# Designing an antibody Fv against a DUF4351 protein

The target is a DUF4351 domain-containing protein from the cyanobacterial order Chroococcales, and this sequence may be just one domain of it: MRTFYPMSNHLQYQRLSQSQQEKMSALSDALSSVLNYGEEGLLIAIQILNNEKGQMRLSAYDLLWEKLDDIGKKKLIKLLLKS

The site is mostly helical, mixing hydrophobic side chains with acidic and basic ones. The binder is an antibody Fv, starting as: VH: QVQLQQSGPGLVKPSGTLSLTCAVSGASIADHGGWSWVRQSPGRGLEWIGGIYHGGNIKYSPSLKSRVTMSVDQPKNQFSLHLTSVTAADTAVYYCARLGLSSSYWGQGTLVTVSS VL: DIQLTQSPSSLSVSVGDRVTITCRASQADENFIAWYQQKPGKAPKLLLYAYRKLASGVPSRFSGSGSGTDFTLTISSLQPEDFATYYCQHQISLNFFGGGTKVEIK

Modelled complex:
Amino acid sequence: MRTFYPMSNHLQYQRLSQSQQEKMSALSDALSSVLNYGEEGLLIAIQILNNEKGQMRLSAYDLLWEKLDDIGKKKLIKLLLKS
Amino acid sequence: QVQLQQSGPGLVKPSGTLSLTCAVSGASIADHGGWSWVRQSPGRGLEWIGGIYHGGNIKYSPSLKSRVTMSVDQPKNQFSLHLTSVTAADTAVYYCARLGLSSSYWGQGTLVTVSS
Amino acid sequence: DIQLTQSPSSLSVSVGDRVTITCRASQADENFIAWYQQKPGKAPKLLLYAYRKLASGVPSRFSGSGSGTDFTLTISSLQPEDFATYYCQHQISLNFFGGGTKVEIK
């Protein structure tokens, strides 16, 4: 399994290796689970995403974004802009 | 790589229903949100029609809400657009897309002409 | 509902020019804007998100700024591949687009 991805790709969510597709699916399930706990779940979700790096972190932020309501989306962008 | 492939008729009679389908490969619709339809009249700007979000929440443009329906076929990994009571004003190129925070993926576009 | 008004609707420019396009939101609420580029016969391409963050693979000559209701896309030195139509888009709630700005060769 390759651990290296082209960082120059034009797309945030790129075709991943099978192992990384499984990681993304597991990540999606974990995010959905913790988001059931409201604002505390959002903070946990952000901690989960901060364990990722590079292109995977950007893909994980897109996953989180897609699951959030408008209030959560605004909070996520504000945190992204502070980094 | 996420790819979106559109299908559906390019000619619709006035007062009829415009129906388009977007087949998604490289990602599961159920795992994501932001599955959207956007149209563009000839020589004009982009108009967002609506979007399907994670958990099945659907939002529609208020100007089209009374005539538009969007849906997901999870077994086929497809989502669809239905626009009723069409007129010449609905003639446009229709795009399906996934509109994310930091990325977007677009179908090839379908010109739909409303003509007698 | 938030409306986005772009200006100018078109401009004629030369390679190497500094290009500035504006997008105004109708409400002063927390606005987060994306910018898209579209060439004839092609789907739009995301350039910027969260008003100032570059999308993957977008050259650094593109930049975004703004706050409140006023947002700006800047191309620091226009290249031949930058002749296109540019749209702003609201990223929260309803994803309305601005009316577009056509950047044409002089």
């Amino acid at each position: 399994m390759r651990t290296f991805y082209p960082m120059s790709n034009h797309l945030q969510y790129q075709r991943l290796s099978q192992s990384q597709q499984e990681k993304m699916s597991a990540l999606s399930d974990a995010l959905s689970s913790v988001l059931n706990y409201g604002e505390e779940g959002l903070l946990i979700a952000i901690q989960i995403l901060n364990n990722e790096k590079g292109q995977m972190r950007l893909s994980a932020y897109d996953l989180l974004w897609e699951k959030l309501d408008d209030i959560g989306k605004k909070k996520l962008i504000k945190l992204l802009l502070k980094s | 790589q996420v790819q979106l492939q559109q299908s559906g008729p390019g000619l619709v009679k006035p007062s009829g229903t415009l129906s388009l389908t977007c087949a998604v490969s490289g990602a599961s619709i159920a795992d994501h949100g932001g599955w959207s339809w956007v149209r563009q009249s000839p020589g004009r700007g982009l108009e967002w029609i609506g979007g399907i979000y994670h958990g099945g929440n659907i939002k529609y443009s208020p100007s089209l809400k009374s005539r538009v329906t969007m849906s997901v076929d999870q077994p086929k990994n497809q989502f669809s657009l239905h626009l009723t009571s069409v007129t010449a004003a609905d003639t446009a190129v229709y795009y399906c897309a996934r509109l994310g925070l930091s990325s977007s993926y677009w179908g090839q576009g379908t010109l739909v002409t409303v003509s007698s | 509902d938030i409306q986005l008004t772009q200006s100018p609707s078109s401009l004629s420019v030369s390679v190497g020019d500094r290009v500035t396009i504006t997008c105004r939101a109708s409400q002063a609420d927390e606005n987060f804007i994306a910018w898209y580029q579209q060439k004839p016969g092609k789907a739009p391409k995301l350039l910027l998100y969260a008003y100032r963050k570059l999308a993957s693979g977008v050259p650094s000559r593109f930049s975004g700024s703004g706050s409140g209701t006023d947002f700006t896309l800047t191309i620091s030195s226009l290249q031949p591949e930058d002749f296109a139509t540019y749209y702003c888009q609201h990223q929260i709630s309803l994803n309305f687009f601005g009316g577009g700005t056509k950047v044409e060769i002089k």

H: and L: mark its heavy and light chains, each numbered sequentially, and unprefixed residues belong to the target. All structures and binding outcomes here are computed predictions, not measurements. Each design is built on the current lead and compared with it.

## 1. H:G33R

H:Gly33 in CDR-H1 hydrogen-bonds to Glu66 through its backbone. Would you class H:G33R as affinity-enhancing, affinity-reducing or affinity-neutral?

It is predicted to enhance affinity and becomes the current lead. The backbone bond survives. H:His54 gains contact with Leu68 and Asp69 but loses a hydrogen bond to Lys67, and H:His32 leaves Leu63. Positive charge may suit this acidic neighborhood, although no new salt bridge appears.

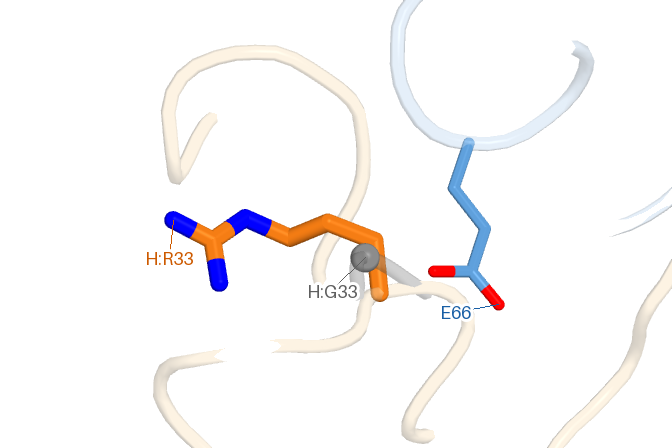
H:G33R beside Glu66, with the old side chain gray, the new one orange and target residues blue. In every panel, a dashed line is a polar contact in that particular model; the discussion ignores those that don't recur across predictions.

## 2. H:S102T

H:Ser102 in CDR-H3 bonds to Asp62 through both backbone and side chain. How does H:S102T change binding?

It boosts predicted binding and is carried forward. Threonine keeps both bonds, adds one to the Leu58 backbone and rests against Leu58 and Asp62, while L:Phe32 loses Leu81. The added methyl probably improves the fit without sacrificing the hydroxyl.

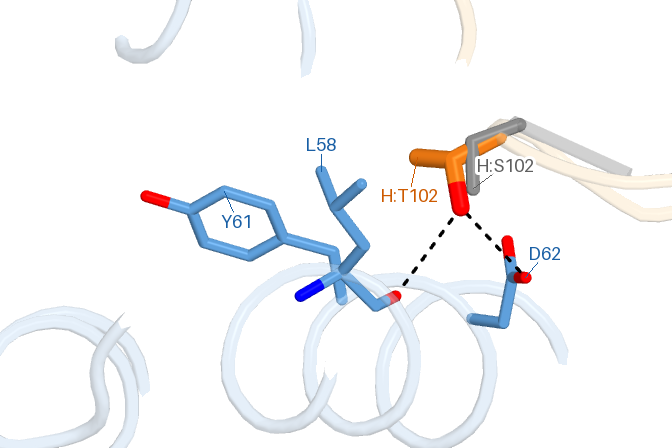
H:S102T with Leu58, Tyr61 and Asp62.

## 3. L:R52H/Q91F/S93H

L:Arg52 in CDR-L2 lies against Leu81 and bonds to its backbone. In CDR-L3, L:Gln91 touches Trp65 and L:Ser93 grazes Asp70. What consequence does L:R52H/Q91F/S93H have?

Predicted binding becomes far weaker. L:His52 scarcely reaches Leu81, L:Phe91 still meets Trp65, and L:His93 finds no steady partner. Losing the hold on Leu81 may matter, but the three effects cannot be separated.

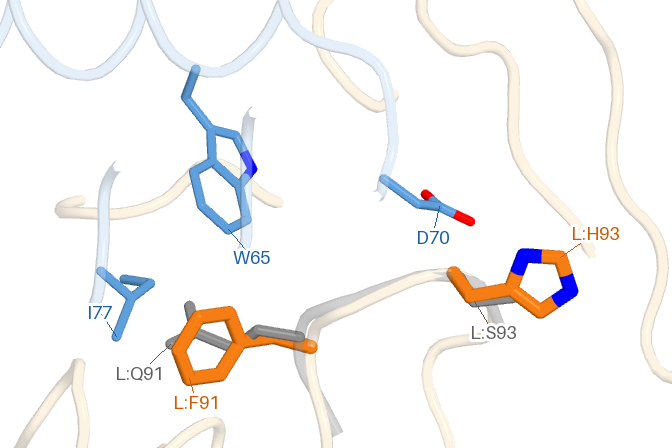
L:Q91F/S93H with Trp65, Asp70 and Ile77.

## 4. H:D31G/S103G and L:S56Y

H:Asp31 brushes Glu66, H:Ser103 hydrogen-bonds to Asp62, and L:Ser56 to Gln55. What happens with H:D31G/S103G and L:S56Y together?

Binding is expected to stay about level, so the current lead stands. H:Gly31 remains marginal, H:Gly103 bonds to Asp62 through its backbone, and L:Tyr56 trades its bond for packing against Gln55 and Leu58. L:Phe32 also meets Lys78. The exchanges may roughly balance.

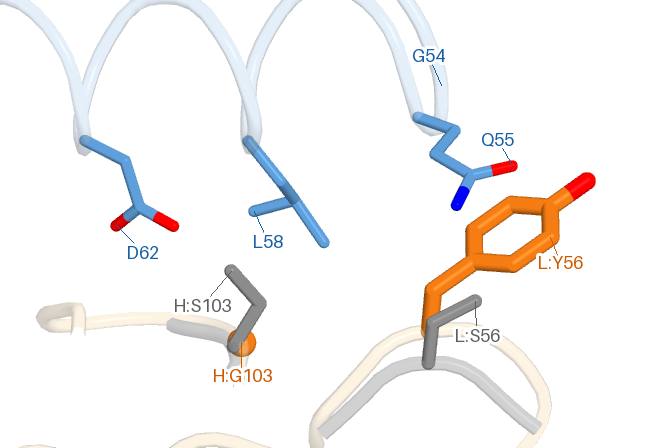
L:S56Y and H:S103G with Gly54, Gln55, Leu58 and Asp62.

## 5. L:Q91I

L:Gln91 sits against Trp65. Is L:Q91I bad news for binding?

No, the prediction is neutral. Isoleucine touches Trp65 and Ile77, and L:Phe32 gains Lys78, but H:Leu101 loses Ile77. One hydrophobic contact seems merely to replace another.

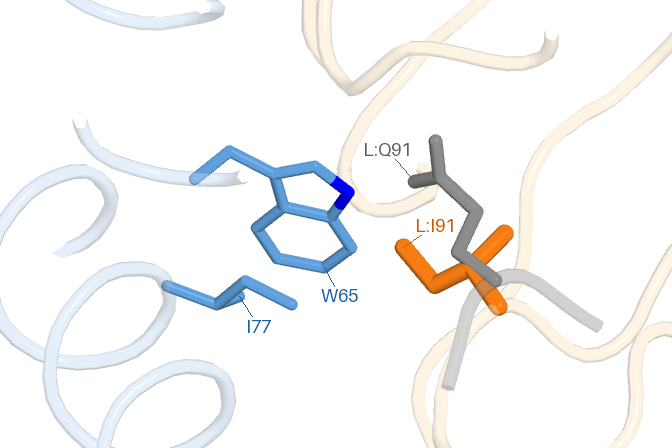
L:Q91I with Trp65 and Ile77.

## 6. H:S103L

H:Ser103 in CDR-H3 offers Asp62 a hydrogen bond. Does H:S103L enhance affinity, reduce it or leave it alone?

It sharply reduces predicted affinity. The complex cannot be modeled with confidence, so its contacts are unknown. A branched, nonpolar side chain may fit poorly in this polar spot, where glycine could still bond through its backbone.

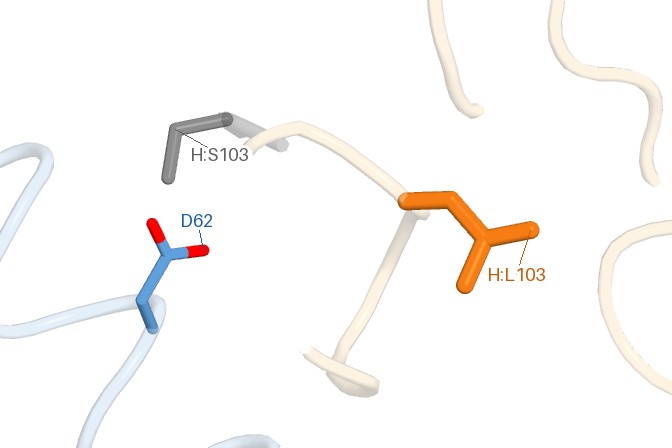
H:S103L laid onto the earlier design's pose, beside Asp62.

## 7. L:I92E

L:Ile92 in CDR-L3 nestles among Trp65, Asp70, Lys73 and Lys74. How does L:I92E alter binding?

It erodes predicted binding. Glutamate keeps only Trp65, and the salt bridge between H:Lys59 and Asp70 disappears. Despite the nearby lysines, this position seems to need nonpolar packing, and Asp70 may repel another acid.

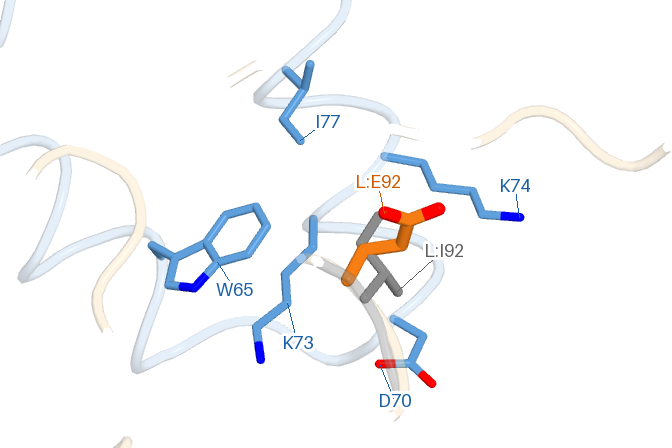
L:I92E with Trp65, Asp70, Lys73, Lys74 and Ile77.

## 8. H:D31L and L:E30D/F32Y

H:Asp31 skims Glu66. In CDR-L1, L:Glu30 forms a salt bridge with Lys78, and L:Phe32 covers Lys74 and Ile77. What follows from H:D31L with L:E30D/F32Y?

Predicted binding is essentially unchanged. H:Leu31 stays peripheral, L:Asp30 pairs with Lys74 instead, and L:Tyr32 keeps both contacts. Preserving the light chain's acid and ring probably preserves their roles.

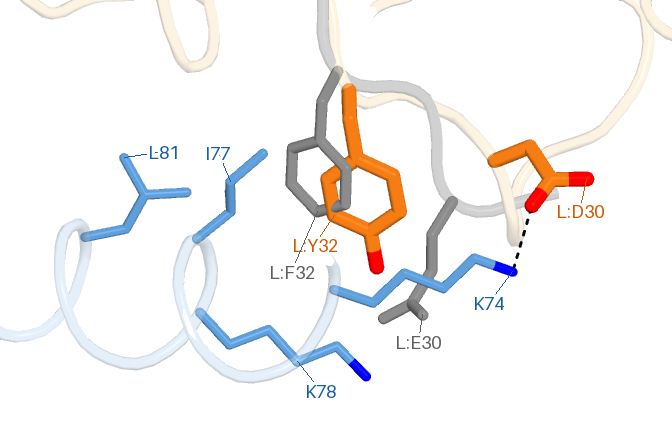
L:E30D/F32Y with Lys74, Ile77, Lys78 and Leu81.

## 9. H:Y53F/S103R and L:I92V

H:Tyr53 in CDR-H2 grazes Lys73, H:Ser103 bonds to Asp62, and L:Ile92 contacts Trp65, Asp70, Lys73 and Lys74. What happens when the binder carries H:Y53F/S103R and L:I92V?

Binding is predicted to hold roughly steady. H:Phe53 remains marginal and L:Val92 keeps isoleucine's partners. H:Arg103 reaches away from Asp62 to bond with Gln55 and Ser59. Size alone therefore seems unlikely to explain leucine's result at H:103, since flexible, polar arginine finds other partners.

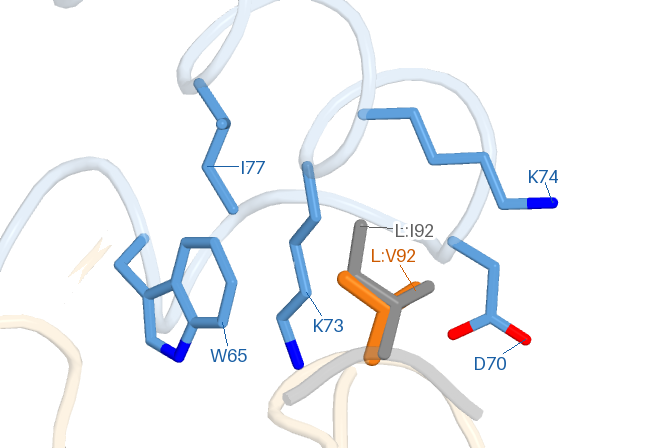
L:I92V with Trp65, Asp70, Lys73, Lys74 and Ile77.

## 10. H:H54Y

H:His54 in CDR-H2 lies along Lys67, Leu68 and Asp69. Does H:H54Y spell trouble?

No, its predicted effect is neutral. Tyrosine covers the same residues, suggesting that either ring suits this turn between helices.

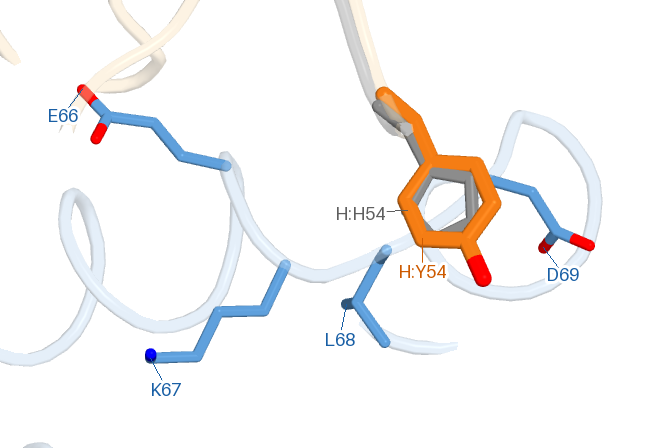
H:H54Y with Glu66, Lys67, Leu68 and Asp69.

## 11. L:S56T

L:Ser56 in CDR-L2 hydrogen-bonds to Gln55. Is L:S56T affinity-enhancing, affinity-reducing or affinity-neutral?

It is modeled as affinity-neutral. Threonine keeps the bond, but its methyl apparently finds nothing new to touch, unlike the one at H:102.

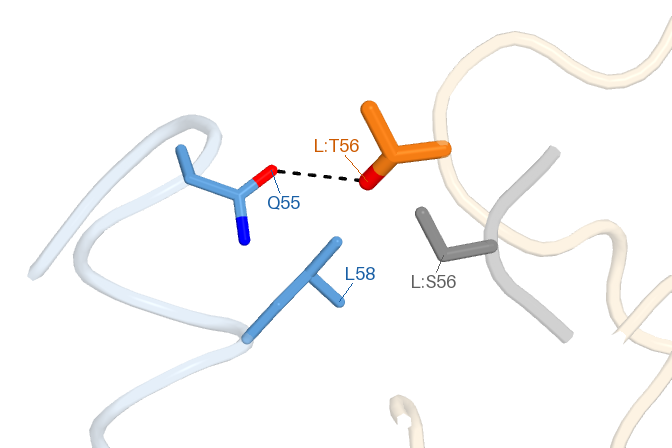
L:S56T with Gln55 and Leu58.

## 12. H:G100M

H:Gly100 in CDR-H3 makes only glancing contact with Asp62 and Trp65. What does H:G100M do?

It leaves predicted binding about as it is. Methionine settles against Asp62 and Glu66. There is evidently room, but nonpolar contact with two acids may earn little.

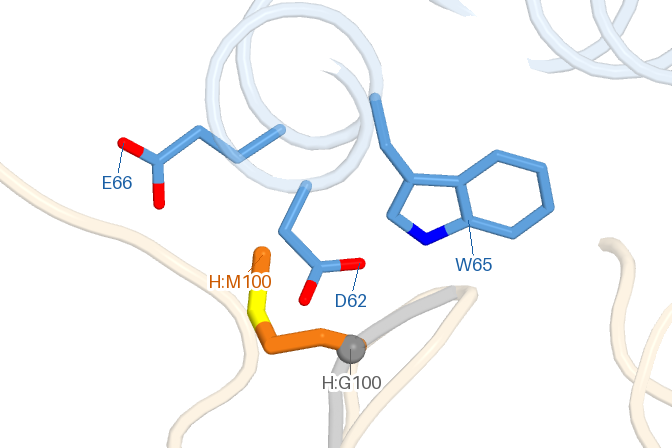
H:G100M with Asp62, Trp65 and Glu66.

## 13. H:G34N/G100L/L101F

H:Gly34 in CDR-H1 has no steady partner, and H:Gly100 brushes Asp62 and Trp65. H:Leu101 touches Trp65 and Ile77 and bonds to Asp62 through its backbone. What consequence does H:G34N/G100L/L101F have?

Predicted binding becomes stronger, making this the current lead. H:Phe101 keeps leucine's contacts and extends to Leu80. H:Leu100 leans on Asp62, H:Asn34 grazes Trp65, Glu66 and Lys73, and H:Arg33 loses some packing against Glu66. Fuller coverage of the hydrophobic patch is a plausible cause, though none of these substitutions is tested alone.

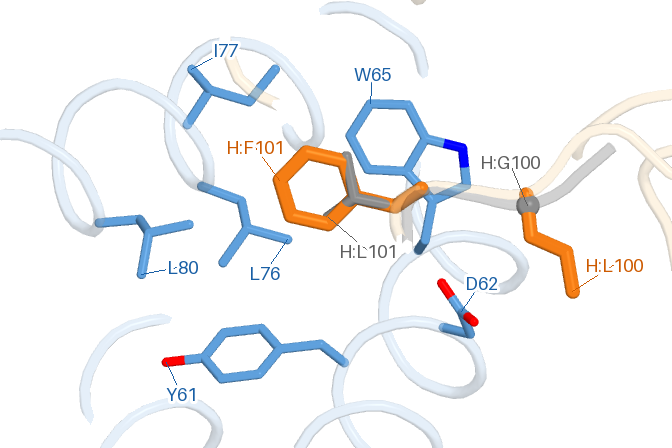
H:G100L/L101F with Tyr61, Asp62, Trp65, Leu76, Ile77 and Leu80.

## 14. H:R33S and L:I92L/S93R

H:Arg33 bonds to Glu66 through its backbone. L:Ile92 now touches Trp65, Asp70, Lys73, Lys74 and Ile77, and L:Ser93 bonds to Asp70. What happens with H:R33S and L:I92L/S93R?

Binding is expected to deteriorate. L:Leu92 loses Trp65 and Asp70, and L:Arg93 has no steady contact. H:Ser33 keeps the backbone bond and adds another to Glu66, while H:Phe101 gains Leu76. A looser hold around Asp70 or the lost charge at H:33 could be responsible.

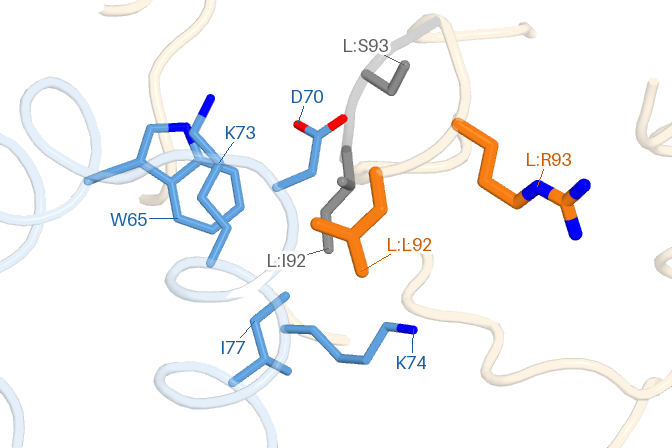
L:I92L/S93R with Trp65, Asp70, Lys73, Lys74 and Ile77.

## 15. L:Q91I

L:Gln91 still touches Trp65, but the current lead now carries H:Phe101. Is L:Q91I bad news in this setting?

No, the prediction is again neutral. L:Ile91 keeps Trp65 and gains Ile77 as L:Ile92 loses it, so the contact seems to pass between neighbors once more.

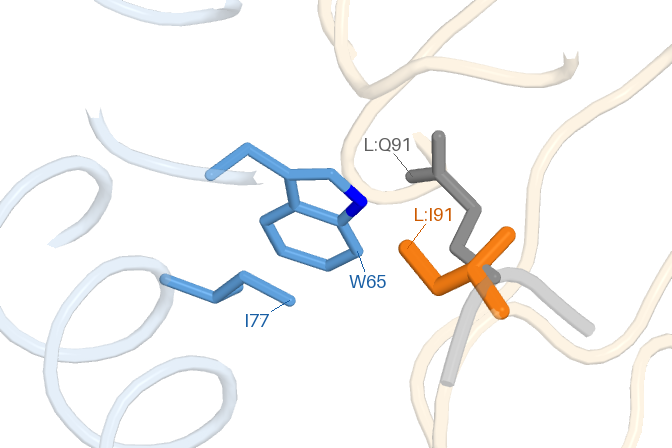
L:Q91I with Trp65 and Ile77.

## 16. L:E30Q

L:Glu30 in CDR-L1 now forms a salt bridge with Lys74. How would you classify the effect of L:E30Q on affinity?

It is predicted to be about neutral, although glutamine makes no steady contact. The bridge may be worth little because water competes for both charges.

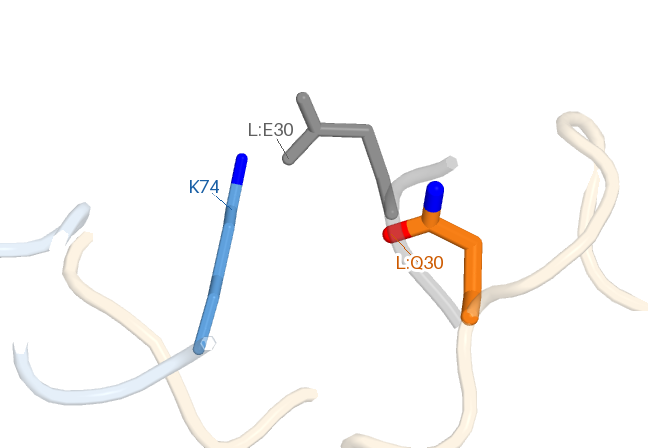
L:E30Q beside Lys74.

## What this target wants

The best design overall is design 13, carrying H:G33R/G34N/G100L/L101F/S102T and the original light chain. Its modeled interface is confident, and it is predicted to bind far better than the start.

Its sequence is: VH: QVQLQQSGPGLVKPSGTLSLTCAVSGASIADHRNWSWVRQSPGRGLEWIGGIYHGGNIKYSPSLKSRVTMSVDQPKNQFSLHLTSVTAADTAVYYCARLLFTSSYWGQGTLVTVSS VL: DIQLTQSPSSLSVSVGDRVTITCRASQADENFIAWYQQKPGKAPKLLLYAYRKLASGVPSRFSGSGSGTDFTLTISSLQPEDFATYYCQHQISLNFFGGGTKVEIK

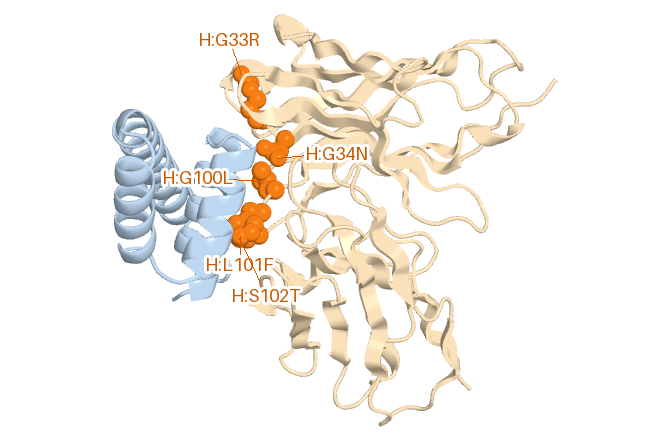
The final complex, with the target pale blue, the binder pale orange and side chains that differ from the start as orange spheres.

The predictions favor a binder that covers the hydrophobic patch of Trp65, Ile77 and Leu80 while satisfying the acids beside it. H:101 suits a large hydrophobe, with phenylalanine favored alongside H:Asn34 and H:Leu100. L:92 suits isoleucine, or possibly valine. Threonine at H:102 and serine at H:103 bond to Asp62, H:Arg98 and H:Lys59 pair with Glu66 and Asp70, and arginine is preferred to glycine at H:33.

The models argue against leucine at H:103 and glutamate at L:92. More tentatively, they favor keeping L:Arg52 on Leu81 and a small hydroxyl at L:93 near Asp70. The substitutions tried at H:31, H:54, L:30 and L:56 change predicted binding little, and there is no apparent reward for reaching Ile77 when a neighbor gives it up.